The starting design was a 92-residue helical minibinder set against a GCN5-related protein N-acetyltransferase from Actinomycetes. All structures and binding outcomes described here were computed, not measured.

Target sequence: MQDDPYVFRQSAPSIAEYVRLRSTSGLSPRTPEQAAGAVANSWAFCHVRHAPTDTAVAMGRIIGDGGWYFHIADMATLPDHQRRGLGRRILTWLLDEIATRAPANPYVTLMADAPGRPLYRSMGFVPTEPHSIGMRLG

Starting binder sequence: MSEEELIKEYKKEAKEIFEKLDKLFDEIQEKMKEKKAEGKLNNGYYDAVDDAFFFVDDELYEAIYHGSKNYEKILEKAEEYYEILEKVYEEI

In silico complex, binder last:
């Protein structure tokens, strides 16, 4: 039996890979300048490569202060590589990073698009409504 | 048949049904995209598609590469989801 074709990396993808991952996964596009900020300034960042094609195919990151407020962002998996558990592997690693590196009682948030909600619920995320609601600047 | 040989055969079967499911998902997603663009999409099937997606993503793929405590149940669920998705494809 051949090994799993995916290789996990505990680092950001390149700027070009970040841009491609967002656009091809159906997320709003970001410029290379915006991507450079994410790549350089995330508190934690990981990605998955598909070894046979040497291609970055999934990613996820944490924006956070290292103290208590942590936001999971850029959870993305290329369509052709979905349904292969990559989101769970990424999210598991990100949560483990918080558990080992941050002080006790972190506050961990994300914005959950519909396709990801089963995964996030399975890992313990709950809606903040009705106590709090997500808001964005229009 | 040894336990190791049995597990190898189960993983082979799981991979075969995974590939069938994966292909059928792509076909359903493409047809849904086309039907939605035409304003003709029967959208009563999103929950069934999402449940199957999560099973494949969470249980089936894991069984292929990392093992399972009950391969027979995994394969049975996979076949059931395949039949469900075939009906979804026909009806959307």
């Amino acid at each position: 039996m051949q090994d799993d074709p995916y290789v996990f990396r505990q680092s950001a993808p390149s700027i070009a890979e970040y841009v491609r991952l967002r656009s091809t996964s159906g997320l709003s596009p970001r410029t290379p300048e915006q991507a450079a900020g994410a790549v350089a300034n995330s508190w934690a960042f990981c990605h998955v490569r598909h070894a046979p094609t040497d291609t970055a195919v999934a990613m996820g990151r944490i924006i956070g202060d290292g103290g208590w407020y942590f936001h999971i962002a850029d959870m993305a998996t290329l369509p052709d590589h979905q349904r292969r558990g990559l989101g769970r592997r990424i999210l598991t690693w990100l949560l483990d990073e918080i558990a080992t590196r941050a002080p006790a009682n972190p506050y961990v948030t994300l914005m959950a698009d519909a396709p990801g909600r089963p995964l996030y619920r399975s890992m313990g995320f709950v809606p903040t409504e009705p106590h709090s609601i997500g808001m964005r600047l229009g | 048949m040894s336990e190791e040989e049995l597990i190898k055969e189960y993983k082979k079967e799981a991979k075969e049904i995974f590939e069938k499911l994966d292909k059928l998902f792509d076909e359903i997603q493409e047809k849904m995209k086309e039907k939605k663009a035409e304003g003709k999409l029967n959208n009563g099937y999103y929950d069934a598609v999402d449940d199957a997606f999560f099973f494949v993503d969470d249980e089936l793929y894991e069984a292929i590469y990392h093992g399972s405590k009950n391969y027979e149940k995994i394969l049975e669920k996979a076949e059931e989801y395949y039949e469900i998705l075939e009906k979804v494809y026909e009806e959307i």

The binder's first two helices met the target's Q82–G85 loop. From helix 1, D22 formed salt bridges with target R83 and R84, and D26 with R83, while F18 and F25 lay against these arginines. From helix 2, D57 hydrogen-bonded to the loop backbone, D58 paired with target R88, and F54 rested on target P118, L119 and S122. Binder Y61 and Y65 reached the target's N-terminal segment.

## Mutant 1

K12->E + D51->E + F53->D + D57->S likely made a far better binder than the starting design. Binder D53 added a salt bridge to target R83, where phenylalanine had only packed, and the longer E51 reached target R121 and P118. The small S57 kept a hydrogen bond to the target's G85 backbone, while E12 made no lasting contact. Better charge pairing may have helped, though no edit was isolated. All four were carried forward as the running best.

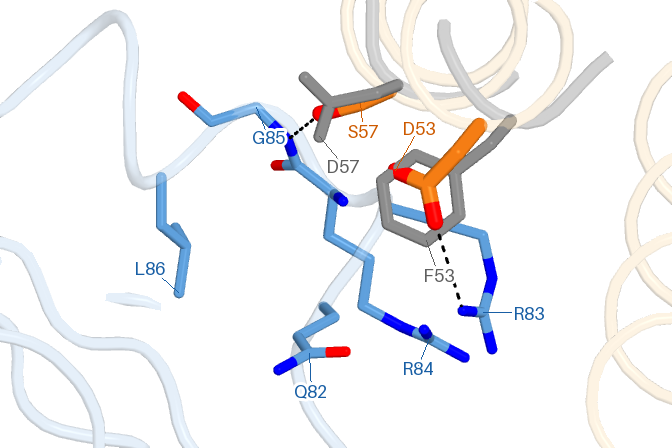
Binder D57->S and F53->D are shown by target Q82–L86, with old side chains gray, new ones orange and target residues blue. The close-ups each come from a single predicted structure, whose polar contacts are dashed; a bond that most other predictions lack is treated as absent in the text.

## Mutant 2

F18->H + D50->Y greatly weakened predicted binding. Binder H18 stayed against target R84 and hydrogen-bonded to the R83 backbone, and Y50 settled on target A114 and P115, which aspartate had only grazed. However, binder Y45 left A114 and S57 lost its bond to target G85, suggesting a disturbed fit.

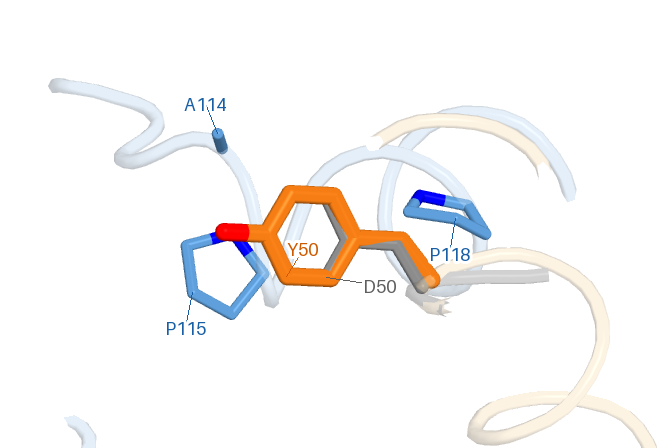
Binder D50->Y is shown by target A114, P115 and P118.

## Mutant 3

Predicted binding under D22->G + F25->M + Y61->F was severely impaired, and the binder could not be placed reliably. Glycine removed the carboxylate bridging target R83 and R84, phenylalanine lacked the hydroxyl for bonding to target D4, and methionine replaced a ring against R83. Any of these could have contributed.

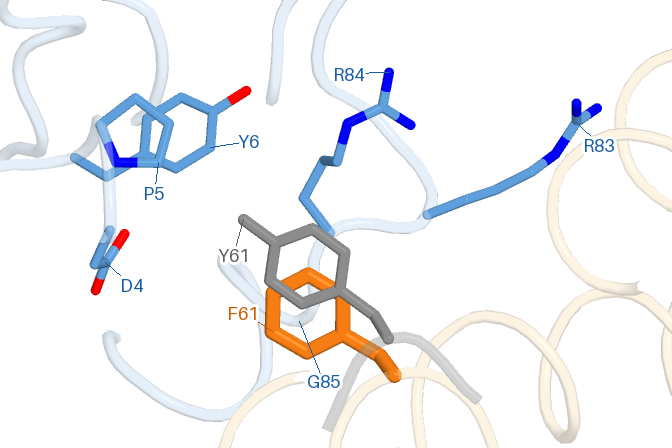
Binder Y61->F is shown with target D4–Y6 and R83–G85.

## Mutant 4

Under F25->L + E62->S + E91->K, the modelled interaction was strongly disfavoured. Binder L25 still touched target R83, and positions 62 and 91 had no stable target contact before or after. Binder Y45 and S57 again lost their respective links to target A114 and G85, but the edited residues' own contacts did not explain the drop.

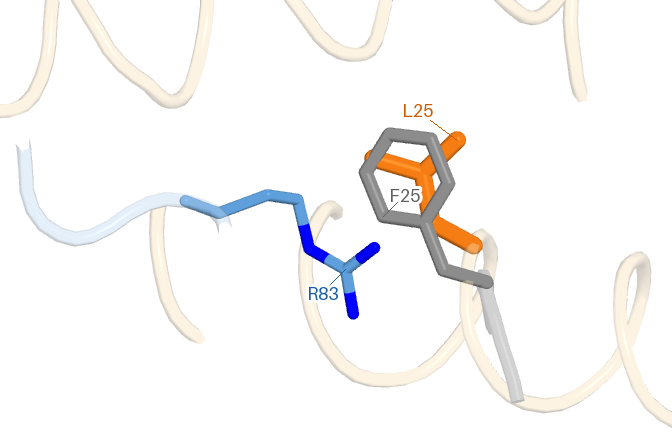
Binder F25->L is shown beside target R83.

## Mutant 5

When K8->L + D50->Y was introduced into the running best, predicted binding was essentially unchanged. Binder position 8 lay outside the interface, and Y50 covered target A114 and P115 as Y45 left A114, perhaps an even trade. This tolerance of Y50 pointed to F18->H as the likelier liability in mutant 2. Neither edit was kept.

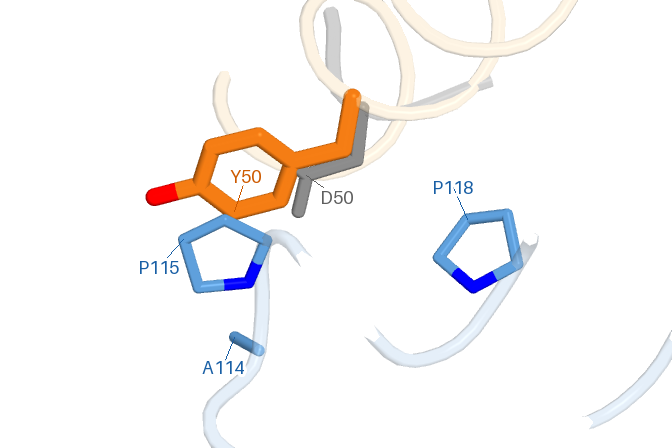
Binder D50->Y is drawn with target A114, P115 and P118.

## Mutant 6

D53->Q + V56->Q + H66->N likely made a poorer binder than the running best. Both glutamines lay against target R83, but neutral Q53 could not keep the salt bridge. Binder N66 only brushed target M1, and Y61 and Y65 lost contacts with target D4, so the cost may have arisen at either site.

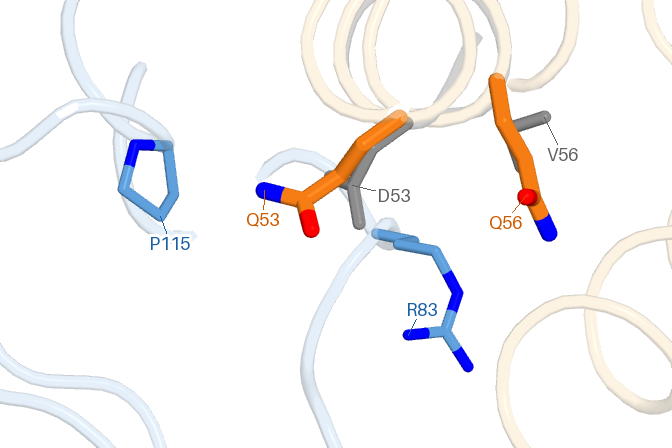
Binder D53->Q and V56->Q are shown with target R83 and P115.

## Mutant 7

F18->H + D26->N sharply weakened computed binding, leaving no dependable bound arrangement. Binder F18 had lain against target R84, and D26 had paired with target R83. A more polar ring and a missing negative charge plausibly loosened the hold on both arginines.

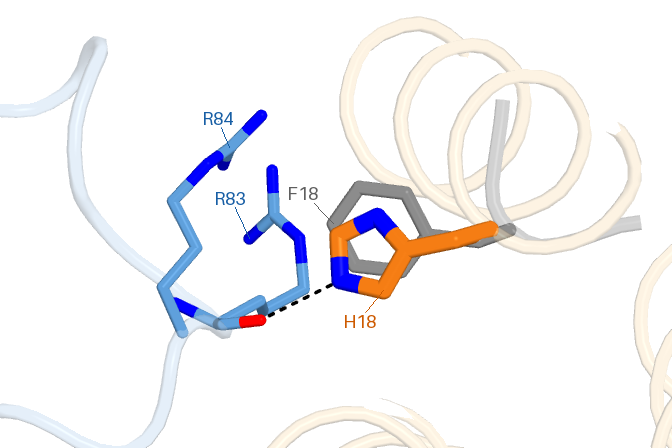
Binder F18->H is shown beside target R83 and R84.

## Mutant 8

Modelled binding under D22->F + S57->A was greatly impaired, and the binder's placement became uncertain. Phenylalanine could not replace the salt bridges to target R83 and R84, and alanine had no hydroxyl to offer the target's G85 backbone. The loop probably needed at least one of these polar partners.

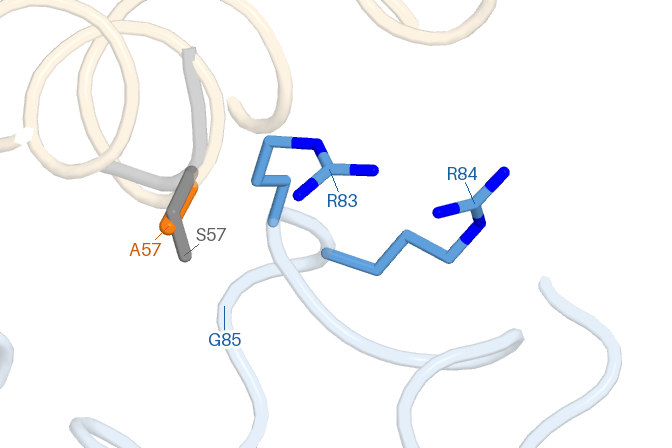
Binder S57->A, laid onto the earlier design's pose, is shown by target R83–G85.

## Mutant 9

Under F25->D + D50->Y + Y65->M, the predicted interaction was favoured. Binder D25 formed a salt bridge with target R83 as D53 lost its own, and Y50 lay on target A114 and P115 as Y45 withdrew. Binder M65 touched target D4 but not D3, and Y61 lost its hydrogen bond to D4. These mixed exchanges singled out no cause. The mutant became the running best.

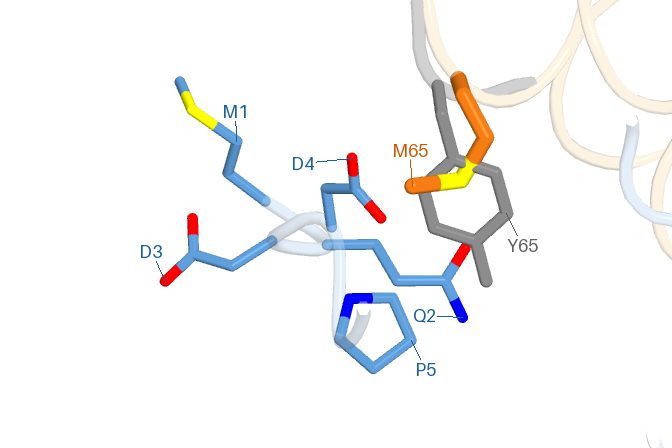
Binder Y65->M is shown by target M1–P5.

## Mutant 10

When F54->W + D58->T was introduced, predicted binding was greatly weakened, and no reliable complex emerged. Tryptophan may have been too bulky for the site on target P118, L119 and S122, while threonine gave up the charge that had paired with target R88.

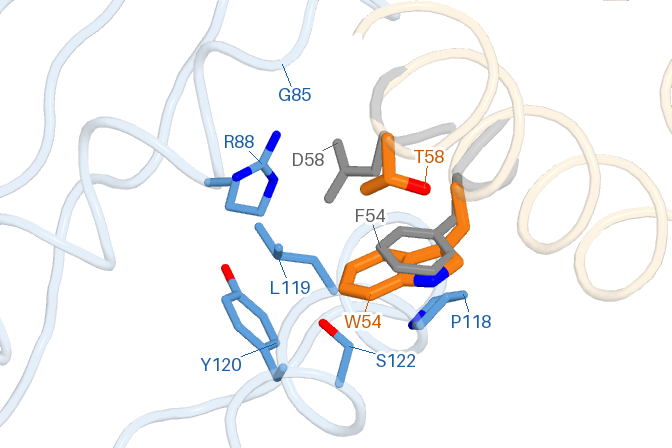
Binder F54->W and D58->T, laid onto the earlier design's pose, are shown with target R88, P118, L119 and S122.

## Mutant 11

F18->H + D26->N + M65->Y likely made a far poorer binder than the running best. Binder N26 held target R83 by a hydrogen bond in place of a salt bridge, H18 bonded to the R83 backbone, and Y65 regained target D3. As in mutant 7, the helix 1 pair was suspect: extra hydrogen bonds apparently did not replace charge and hydrophobic packing.

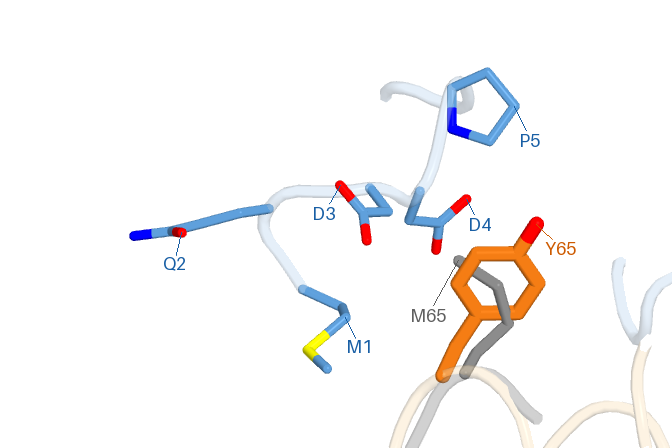
Binder M65->Y is shown by target M1–P5.

## Mutant 12

D25->R + F54->I + D58->E weakened modelled binding. Binder R25 put a positive charge beside target R83, and I54 no longer reached target S122, although E58 kept the bridge to target R88. Repulsion and reduced packing may have outweighed new contacts with target M1.

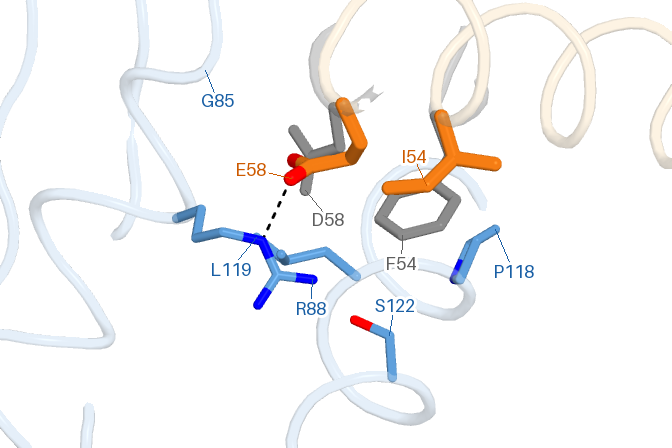
Binder F54->I and D58->E are shown with target R88, P118, L119 and S122.

## Mutant 13

Computed binding under D22->E + S57->D was severely impaired, with no trustworthy placement of the binder. Glutamate kept the charge facing target R83 and R84 but lengthened the side chain, while aspartate put a charge where serine had bonded to the target's R84 and G85 backbone. Either could have upset a close fit.

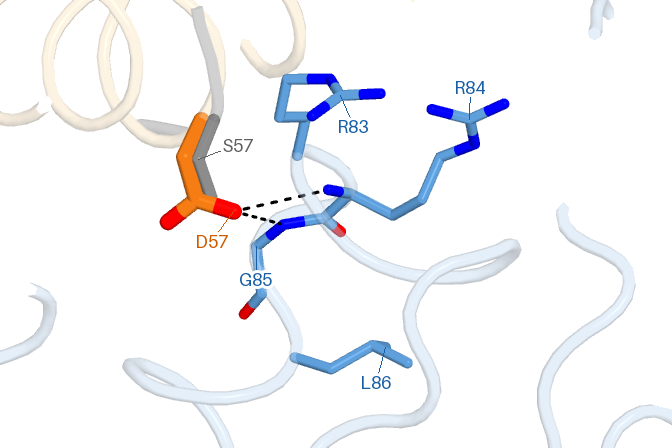
Binder S57->D is shown by target R83–L86.

## Mutant 14

Under S57->D + M65->Y, the predicted interaction was strongly disfavoured, and the complex was again poorly defined. Binder Y65 had been accommodated beside target D3 and D4 in earlier designs, so the carboxylate facing the target loop was the likelier cause.

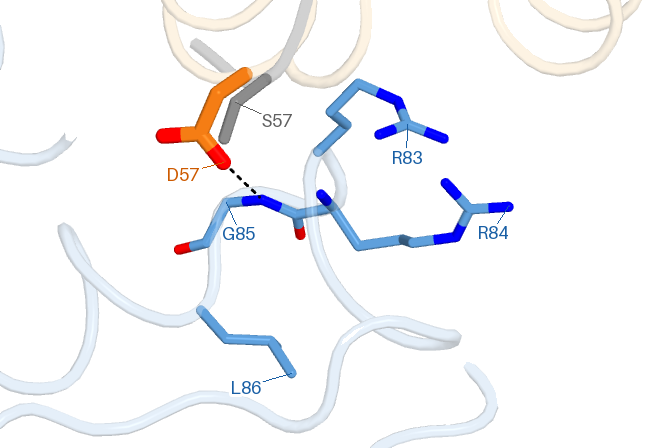
Binder S57->D is drawn with target R83, R84, G85 and L86.

## Mutant 15

When S57->D + E62->D was introduced, modelled binding was greatly weakened. Binder D57 retained hydrogen bonds to the backbone of target R84 and G85, and D62 stayed off the interface, but D58 lost its packing against target R88. This again implicated position 57, perhaps because a carboxylate is costlier to bury than a hydroxyl.

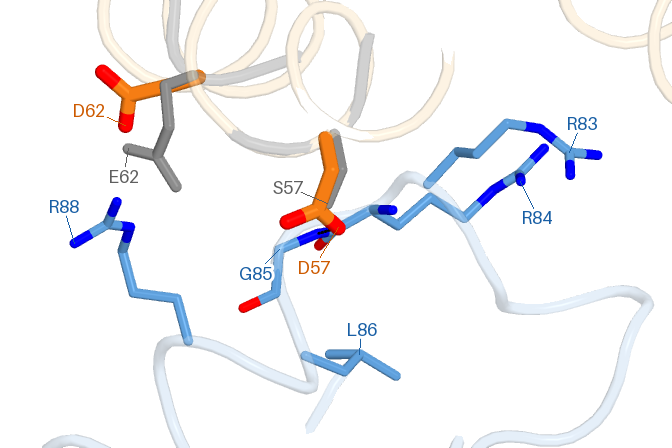
Binder S57->D and E62->D are shown with target R83–L86 and R88.

## Mutant 16

D25->L + Y50->W likely made a better binder than the running best. The larger ring of binder W50 spread beyond target A114 and P115 to P118. Binder L25 still lay against target R83, and D53 resumed the salt bridge that position 25 gave up. Broader packing with charge pairing preserved may explain the gain, and both edits were kept.

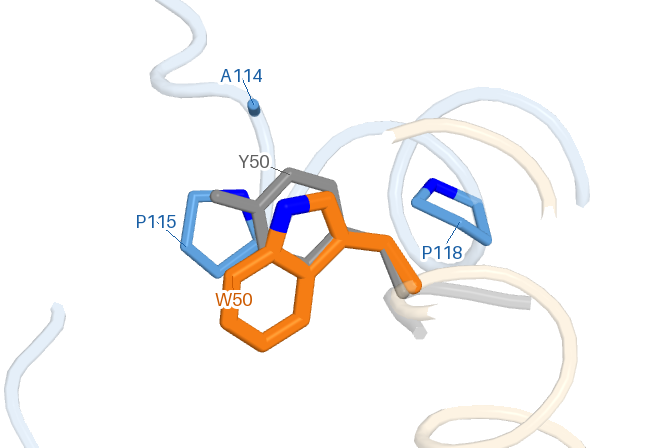
Binder Y50->W is shown by target A114, P115 and P118.

## What the predictions favoured

Mutant 16 was the best design overall, with a confidently modelled interface and far better predicted binding than the start. It carried K12->E + F25->L + D50->W + D51->E + F53->D + D57->S + Y65->M.

Final binder sequence: MSEEELIKEYKEEAKEIFEKLDKLLDEIQEKMKEKKAEGKLNNGYYDAVWEADFFVSDELYEAIMHGSKNYEKILEKAEEYYEILEKVYEEI

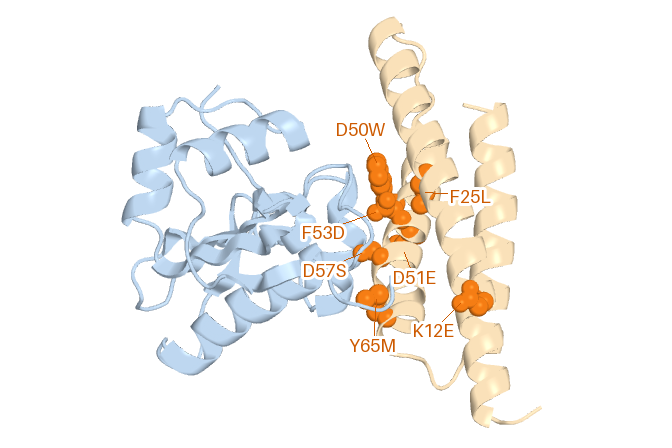
The final complex is shown with the target pale blue, the binder pale orange and side chains that differ from the start as orange spheres.

The predictions favoured acidic binder residues around the target's arginines: D22 for R83 and R84, D26 and D53 for R83, D58 for R88, and E51 for R121. Against the target's loop backbone, they favoured a small, neutral serine at binder position 57. Aromatic binder residues supplied packing, with F18 and Y61 on target R84, and W50 and F54 on the helical surface from target A114 to S122. Binder position 25 accepted leucine or aspartate, although leucine also appeared in a much poorer mutant.

Because edits came in groups, individual preferences remained inferences. The clearest things to avoid in the binder were aspartate at 57 and histidine at 18. Predicted binding also fell in mutants that removed the charge at 22, 26 or 58, replaced F54, or placed an arginine beside target R83.